Mutations in a 79-residue minibinder against rubredoxin

The target is rubredoxin from Thiotrichales; the sequence shown may be one domain of it.

Target sequence: MRQQEPCERVSELVRCFQHIYQTRMQDMPMVNPALSVDVIGFRTWQQRCVGILITPWFMNLIVLFEQPTEKVSLPHADEKYHYQFPSGHYEFLVCHEESLGLYHSCSLFSPMFDFNSQELAQQTAQHILTLLWQAPEKQIKPKDNEKKTLSRRELLRGKFSAGSS

Starting binder sequence: RRFRREEFEEILEDIFKRLDEDEDSEPAKELREAFSELFDEKDGGEPSPPEIVEVLLEHQGNFKNGPDMLQLLWQNYFQ

Backbone model:
């Protein structure tokens, strides 16, 4: 049984970052003009709305609450929050935008210079979401050594971009 | 908008604090020195936001949280 409708706040997210791009960011050197604001794979999960936001200057995993700023009790933008997704634990920053209220964000790419087309960014986001929702035991680990010091978001990014293009 | 040197030093300190980065690490010292040189070279010491971003882009690979530094800078301090 799926849950019901997509979170309506996704359109607020898109409008928020389209406005930021148009009014403040479009001339900045970290902007990739081949890209535009887009959202990928947002769906309800554990009473949150989770997906990826693509902009010309970053790609982030985003968690939106179903009601904007439901808790007005003292959120700090620099606070951190941890989520247990099927693929593992991920640390998110607590963020705030006036037109959205509170949301949680995990950086995947910043800047976006490795993406020369919107289609590549979208395909990358879709693959990352597939990994995010997949239990880690699906992979037989090549036990090659031991240096697992990478963050989980780097592992997520590395599994996708491993020399494929 | 442009930043005075003292204002930017406070911004960078805040970013390090928010990300729990070690301000005494070798990458942190190198980054602060690169910004100091940028401010010295700009005659009057007020580099533009794009010039600041280019320095950070050169150095962010030396930090595990470099992409987060860039995002905090544009999100909280570039209006």
């Amino acid at each position: 049984m799926r849950q019901q409708e997509p979170c309506e706040r996704v359109s607020e997210l898109v409008r928020c970052f389209q406005h930021i791009y148009q009014t403040r960011m479009q001339d900045m050197p970290m902007v990739n003009p081949a890209l535009s604001v887009d959202v990928i794979g947002f769906r309800t999960w554990q009473q949150r709305c989770v997906g990826i936001l693509i902009t010309p200057w970053f790609m982030n995993l985003i968690v939106l609450f179903e009601q904007p700023t439901e808790k007005v009790s003292l959120p700090h933008a620099d606070e951190k929050y941890h989520y247990q997704f099927p693929s593992g634990h991920y640390e998110f920053l607590v963020c705030h935008e006036e037109s959205l209220g509170l949301y949680h964000s995990c950086s995947l790419f910043s800047p976006m210079f490795d993406f020369n087309s919107q289609e590549l960014a979208q395909q990358t986001a879709q693959h990352i979401l597939t990994l995010l929702w997949q239990a880690p035991e699906k992979q037989i680990k090549p036990k090659d050594n031991e240096k697992k010091t990478l963050s989980r978001r780097e592992l997520l990014r590395g599994k996708f971009s491993a020399g494929s293009s | 908008r442009r930043f005075r040197r003292e204002e930017f030093e406070e911004i960078l300190e805040d970013i390090f604090k928010r990300l729990d980065e070690d301000e005494d690490s070798e990458p942190a010292k190198e980054l602060r020195e690169a910004f100091s040189e940028l401010f010295d070279e700009k005659d009057g010491g007020e580099p533009s936001p794009p010039e600041i971003v280019e320095v950070l882009l050169e150095h962010q690979g030396n930090f595990k949280n470099g992409p987060d530094m860039l995002q905090l800078l544009w999100q909280n301090y570039f209006q």

Every structure and every binding effect described here is computed; nothing has been measured.

1. The first mutant is R18Y+Q71T+F78Y, made in the starting binder, which serves as the first parent sequence. R18, on binder helix 1, packs against the target's D78. Q71, on helix 4, packs on the target's F58 and S110 and hydrogen-bonds to N60 and S107. F78, in the C-terminal loop, packs on M28. The triple mutant is predicted to bind worse, so the parent sequence stays as it is. The model does not place the three new side chains reliably, so their contacts cannot be described. Threonine is shorter than glutamine and may not reach the same polar partners, but with three mutations together the loss cannot be assigned to any one of them.

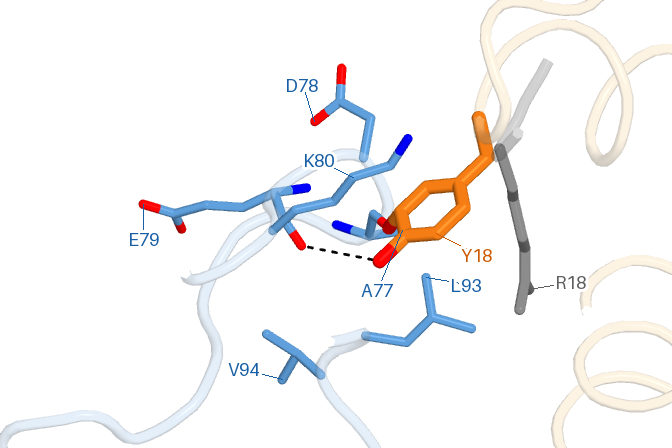
R18Y on binder helix 1, with the old side chain in gray, the new one in orange and the target's A77, D78, E79, K80, L93 and V94 in blue. Only one of the repeated predictions is pictured each time, with dashes for its possible hydrogen bonds; the text counts only contacts that most of the models share.

2. The next mutant is E54K. Position 54 is on binder helix 3, where the parent's glutamate makes only slight contact with the target's P29. Predicted binding is improved, and K54 is carried forward into the parent sequence. The lysine now packs properly on P29, probably because its longer side chain offers more surface to the proline. Elsewhere, the binder's D20 gains a salt bridge with the target's K80, though the contacts do not show whether the mutation causes this.

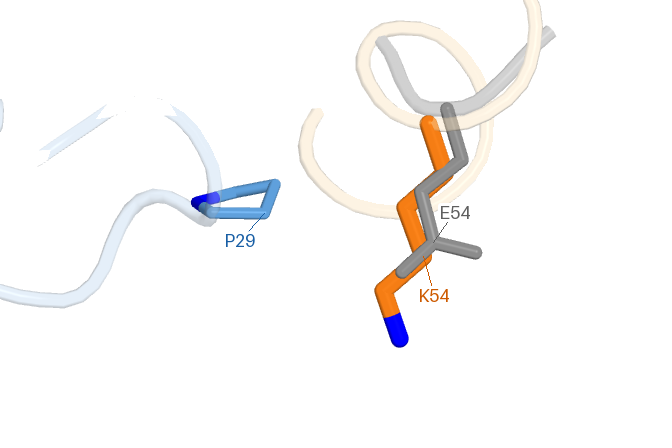
E54K on binder helix 3, beside the target's P29.

3. R18N+D68N+Q71N changes three polar or charged residues to asparagine. In the parent, R18 hydrogen-bonds to the target's K80 through its own backbone. D68, on helix 4, forms a salt bridge with R153. Q71 packs on F58 and hydrogen-bonds to N60 and S107. The triple mutant is computed to be strongly unfavorable, and the parent sequence is kept. No dependable arrangement emerges for the new side chains. Asparagine carries no charge, so losing the D68 salt bridge is a likely part of the cost, but this mutant cannot separate that from the other two changes.

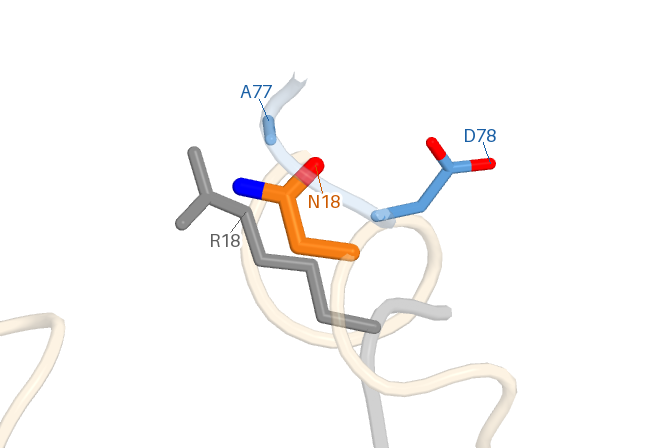
R18N on binder helix 1, near the target's A77 and D78.

4. P67Y+Q75L+Q79D alters both ends of helix 4 and the last residue of the chain. The parent's P67 packs on the target's S110. Q75 packs on C95 and hydrogen-bonds to E97 and Y103, while Q79 only grazes R24. This mutant is expected to be a weaker binder, and the parent sequence does not change. The binder also settles differently on the target. Y67 reaches a new set of residues, packing on I20, R24, M25 and W57 and hydrogen-bonding to W57, whereas L75 and D79 have no lasting contact. Tyrosine is much bulkier than proline and may not fit the original arrangement. Its many new contacts do not bring a predicted gain, and the share of each mutation is unknown.

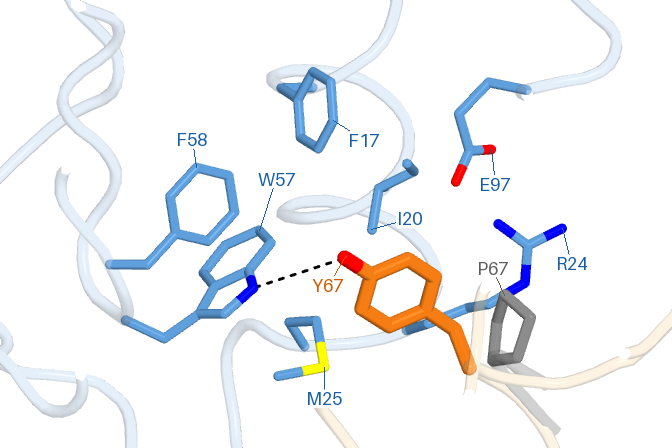
P67Y at the start of binder helix 4, with the old binder laid onto the new pose and the target's F17, I20, R24, M25, W57, F58 and E97 drawn.

5. E23L is a single mutation in a binder loop. The parent's glutamate has no lasting contact with the target. Even so, the result is a large predicted loss, and E23 stays. The mutant's position on the target is uncertain, and the contacts offer no explanation. A residue that appears idle at the interface is not necessarily free to change.

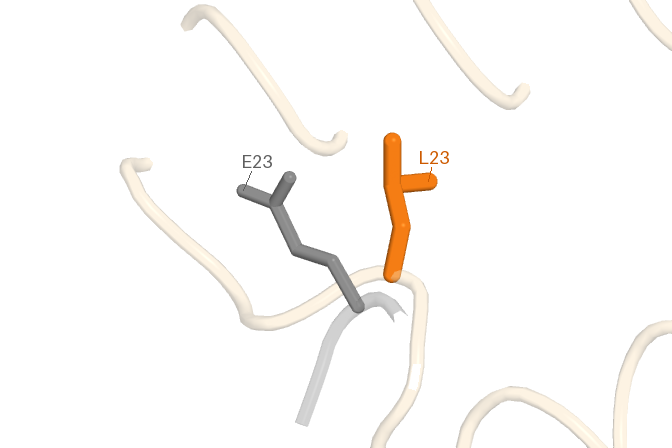
E23L in the binder loop after helix 1, with no target residue close enough to be drawn.

6. K42L+L70F+Q75N combines a loop mutation with two on helix 4. The parent's K42 does not touch the target steadily. L70 packs on M30, and Q75 packs on C95 and hydrogen-bonds to E97 and Y103. The triple mutant is predicted to bind better, and all three mutations enter the parent sequence. F70 now packs on M25 and W57 as well as M30. N75 keeps C95 but loses both hydrogen bonds, and L42 still touches nothing steadily. W74 gains packing on I20 and R24, and Q71 gains L93. In exchange, the D20 salt bridge with K80 disappears, and P50 and K54 no longer pack on P29. The larger aromatic ring at position 70 plausibly helps by covering more of this greasy surface, but the gain belongs to the three mutations jointly.

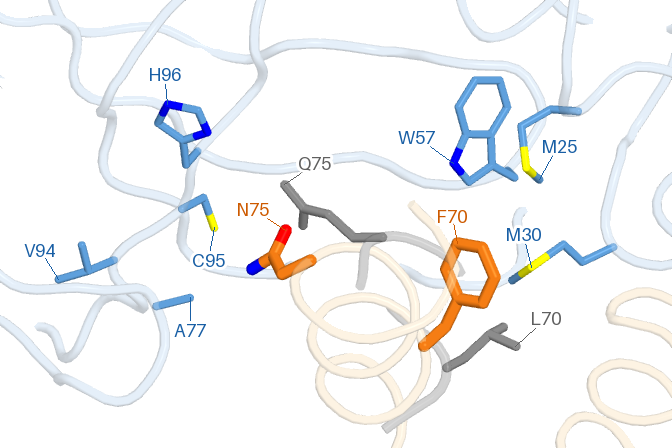
L70F and Q75N on binder helix 4, with the target's M25, M30, W57, A77, V94, C95 and H96.

7. L19Y+L72I+W74M changes one residue on helix 1 and two on helix 4. In the parent, L19 has no steady target contact and L72 touches L93 lightly. W74 packs on I20, R24 and M25 and hydrogen-bonds to E97. Predicted binding is greatly reduced, so the parent sequence is retained. The binder shifts on the target, and M74 packs only on M30. Y19 gains L93, while I72 touches L93 as lightly as before. L57 loses P29 and F113, and N65 loses its hydrogen bond to R153; P50 regains P29 and Q71 regains F58. Methionine lacks the broad aromatic surface of tryptophan, which probably contributes to the loss, although the other two mutations may also matter.

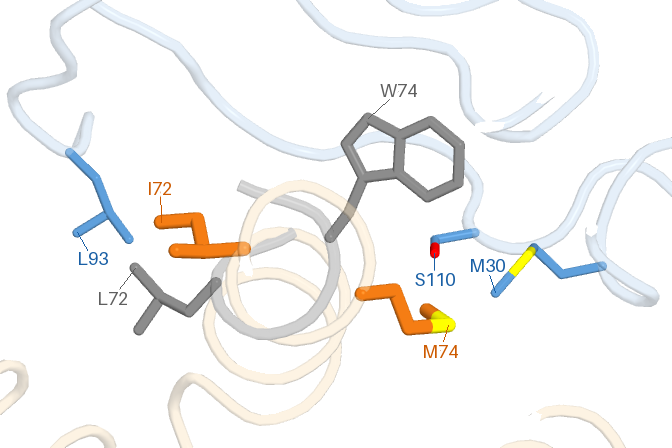
W74M and L72I on binder helix 4, with the old binder laid onto the new pose and the target's M30, L93 and S110 drawn.

8. V53A+K54M+N76F affects helices 3 and 4. The parent's V53 packs on the target's P29 and M30. K54 has slight contact with P29, and N76 has slight contact with the target's A77. The mutant is computed to be far less favorable than the parent sequence, which stays in place. Its new side chains cannot be placed with confidence. Alanine is smaller than valine and would be expected to fill less of the space beside P29 and M30, but the three effects are not separated.

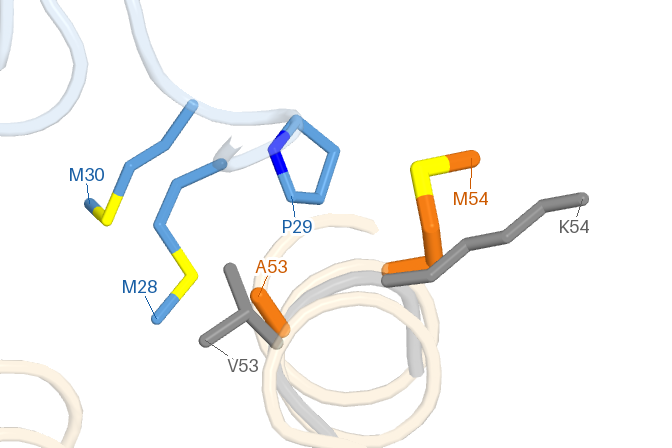
V53A and K54M on binder helix 3, with the mutant laid onto the parent's pose beside the target's M28, P29 and M30.

9. F78D is a single mutation in the C-terminal loop. The parent's F78 hydrogen-bonds to the target's R24 through its backbone. The mutant is expected to be a much weaker binder, and F78 is kept. How D78 sits is unclear. Since aspartate also has a backbone that could make such a bond, the loss suggests that the large nonpolar ring matters here and that a small, charged side chain is a poor substitute.

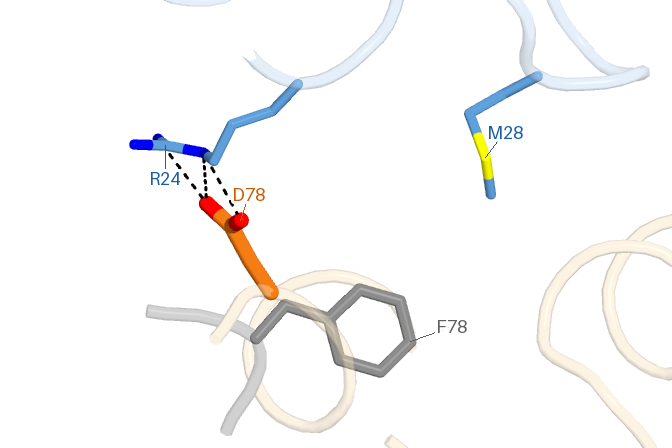
F78D in the binder's C-terminal loop, near the target's R24 and M28.

10. P47V lies in the loop before helix 3. The parent's proline has no steady contact with the target. The mutation is computed to be favorable, and V47 joins the parent sequence. Valine makes no steady contact either, so the interface does not explain the gain.

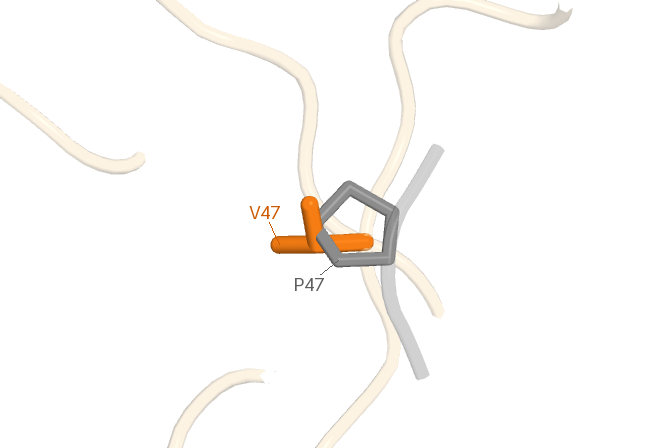
P47V in the loop before binder helix 3, with no target residue close enough to be drawn.

11. R18K replaces one long, positively charged side chain with another. The parent's R18 hydrogen-bonds to the target's K80 through its backbone. Predicted binding is essentially unchanged, and the parent sequence keeps its arginine. K18 retains the backbone hydrogen bond and packs on the target's A77 and D78, while K54 again packs on P29. The similar length and charge of the two residues probably account for the small effect.

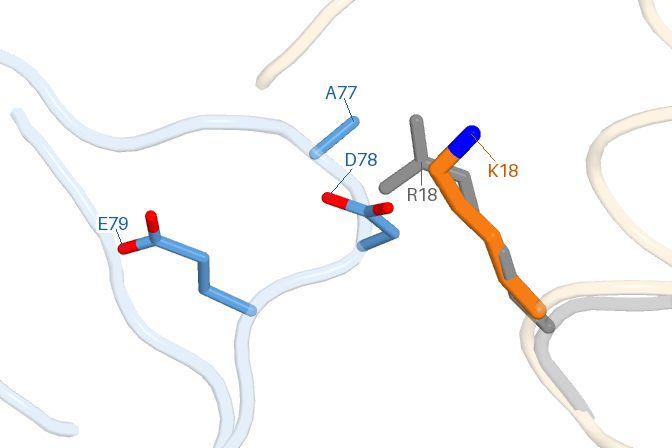
R18K on binder helix 1, beside the target's A77, D78 and E79.

12. F70L tests position 70 alone. The parent's phenylalanine packs on M25, M30 and W57. Changing it to leucine brings a large predicted loss, so F70 stays. L70 packs only on M30. P50 and K54 gain P29, but L57 loses P29, and Q71 loses both L93 and C95. The smaller side chain, with no aromatic ring, likely covers too little of the target here.

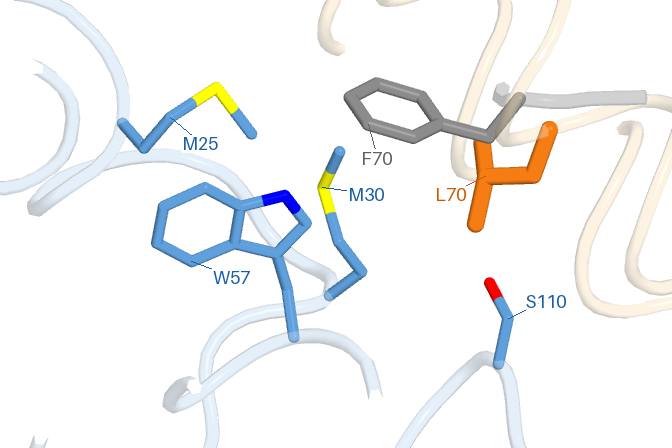
F70L on binder helix 4, facing the target's M25, M30, W57 and S110.

13. F78D appears again, this time in a parent sequence that contains V47. F78 still hydrogen-bonds to the target's R24 through its backbone. Once more the mutant is predicted to bind much worse, and the parent sequence is unchanged. The placement of D78 remains uncertain. The same inference holds: a small, charged residue probably cannot stand in for the nonpolar ring, with or without V47.

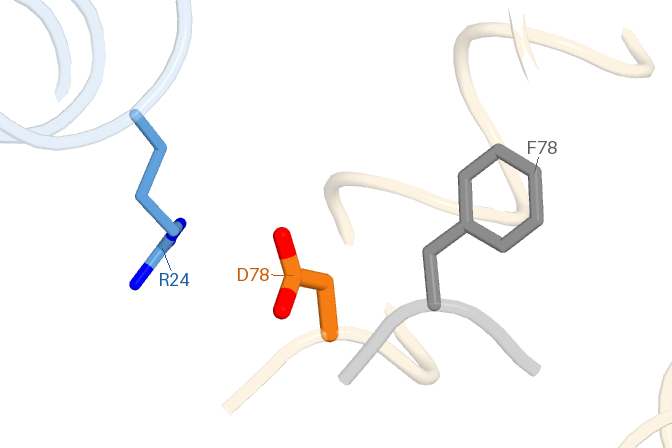
F78D in the binder's C-terminal loop, in the V47 background, near the target's R24.

14. K64L is in the loop between helices 3 and 4. The parent's lysine makes only slight contact with the target's T149 and E154. The mutant is computed to be neither better nor worse to any clear degree, and K64 is kept. L64 lightly touches R153 and E154. With so little contact before or after, a small effect is unsurprising.

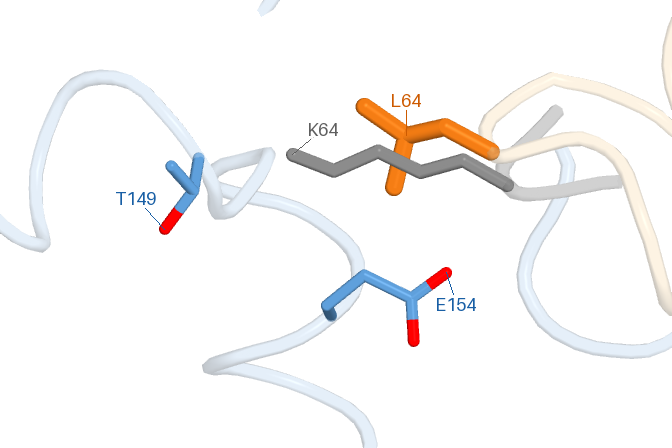
K64L in the loop before binder helix 4, near the target's T149 and E154.

15. D68N isolates one of the mutations from the third mutant. The parent's D68 packs on the target's L93 and forms a salt bridge with R153. Predicted binding is reduced, and the aspartate remains. N68 still packs on L93, and P49 gains contact with M28, but the salt bridge is gone. Asparagine is close to aspartate in size but uncharged, so the missing charge is the likely reason.

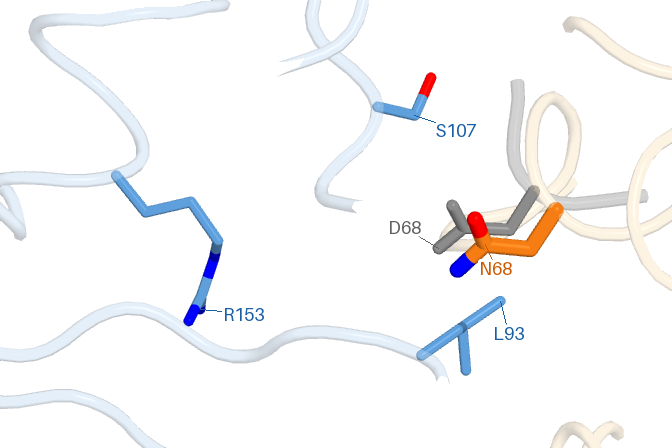
D68N on binder helix 4, near the target's L93, S107 and R153.

16. F70V returns to position 70, where the parent's phenylalanine packs on M25, M30 and W57. The mutant is expected to be a far weaker binder, and F70 is retained. No reliable placement is found for V70. Valine is smaller than phenylalanine and has no ring, so it probably leaves much of this surface uncovered.

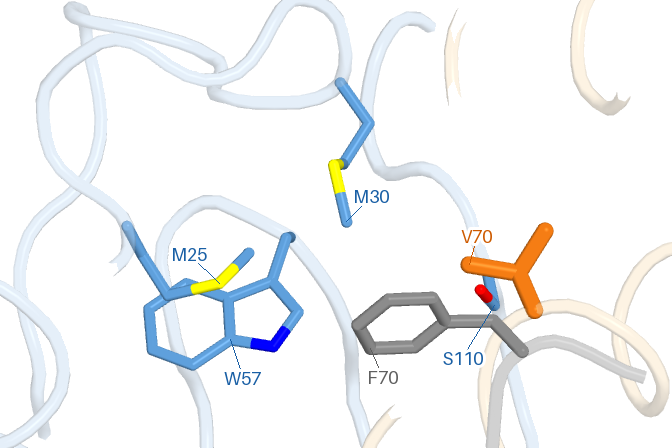
F70V on binder helix 4, facing the target's M25, M30, W57 and S110.

The overall best is therefore the parent sequence as it stands after P47V. It carries E54K+K42L+L70F+Q75N+P47V and is predicted to bind far better than the starting binder.

Final binder sequence: RRFRREEFEEILEDIFKRLDEDEDSEPAKELREAFSELFDELDGGEVSPPEIVKVLLEHQGNFKNGPDMFQLLWNNYFQ

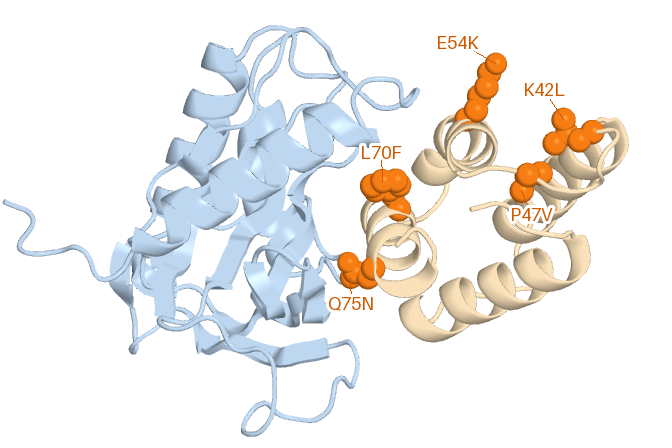
The whole final complex, with the target in pale blue, the binder in pale orange and the side chains that differ from the starting binder as orange spheres.

For this target, the predictions favor a binder whose helix 4 presents large aromatic side chains to the nonpolar patch around M25, M30 and W57. Position 70 is the clearest case: phenylalanine is favored, and leucine and valine each cost a great deal on their own. Tryptophan at 74, against I20, R24, M25 and E97, also looks worth keeping, although its only replacement was tested alongside other mutations. Position 68 wants a negative charge to pair with the target's R153. Position 78 favors phenylalanine over aspartate, even with R24 nearby.

On helix 3, V53 and L57 supply nonpolar packing around P29 and M30, and L57 also reaches P111 and F113. The case for V53 rests on a combined mutant, and L57 was never changed. Lysine is favored over glutamate at 54. Q71 is best left alone for now, since both shorter polar replacements came in losing combinations. Position 75 accepts asparagine in a favorable combination, so the glutamine's hydrogen bonds do not appear essential.

Positions 18 and 64 are more forgiving: lysine can replace arginine at 18, and leucine can replace lysine at 64, with little predicted effect. The main things to avoid are shrinking the side chain at 70, removing the charge at 68 and putting a charge at 78. Caution also applies away from the interface, where E23L is strongly unfavorable and P47V favorable for reasons the contacts do not reveal.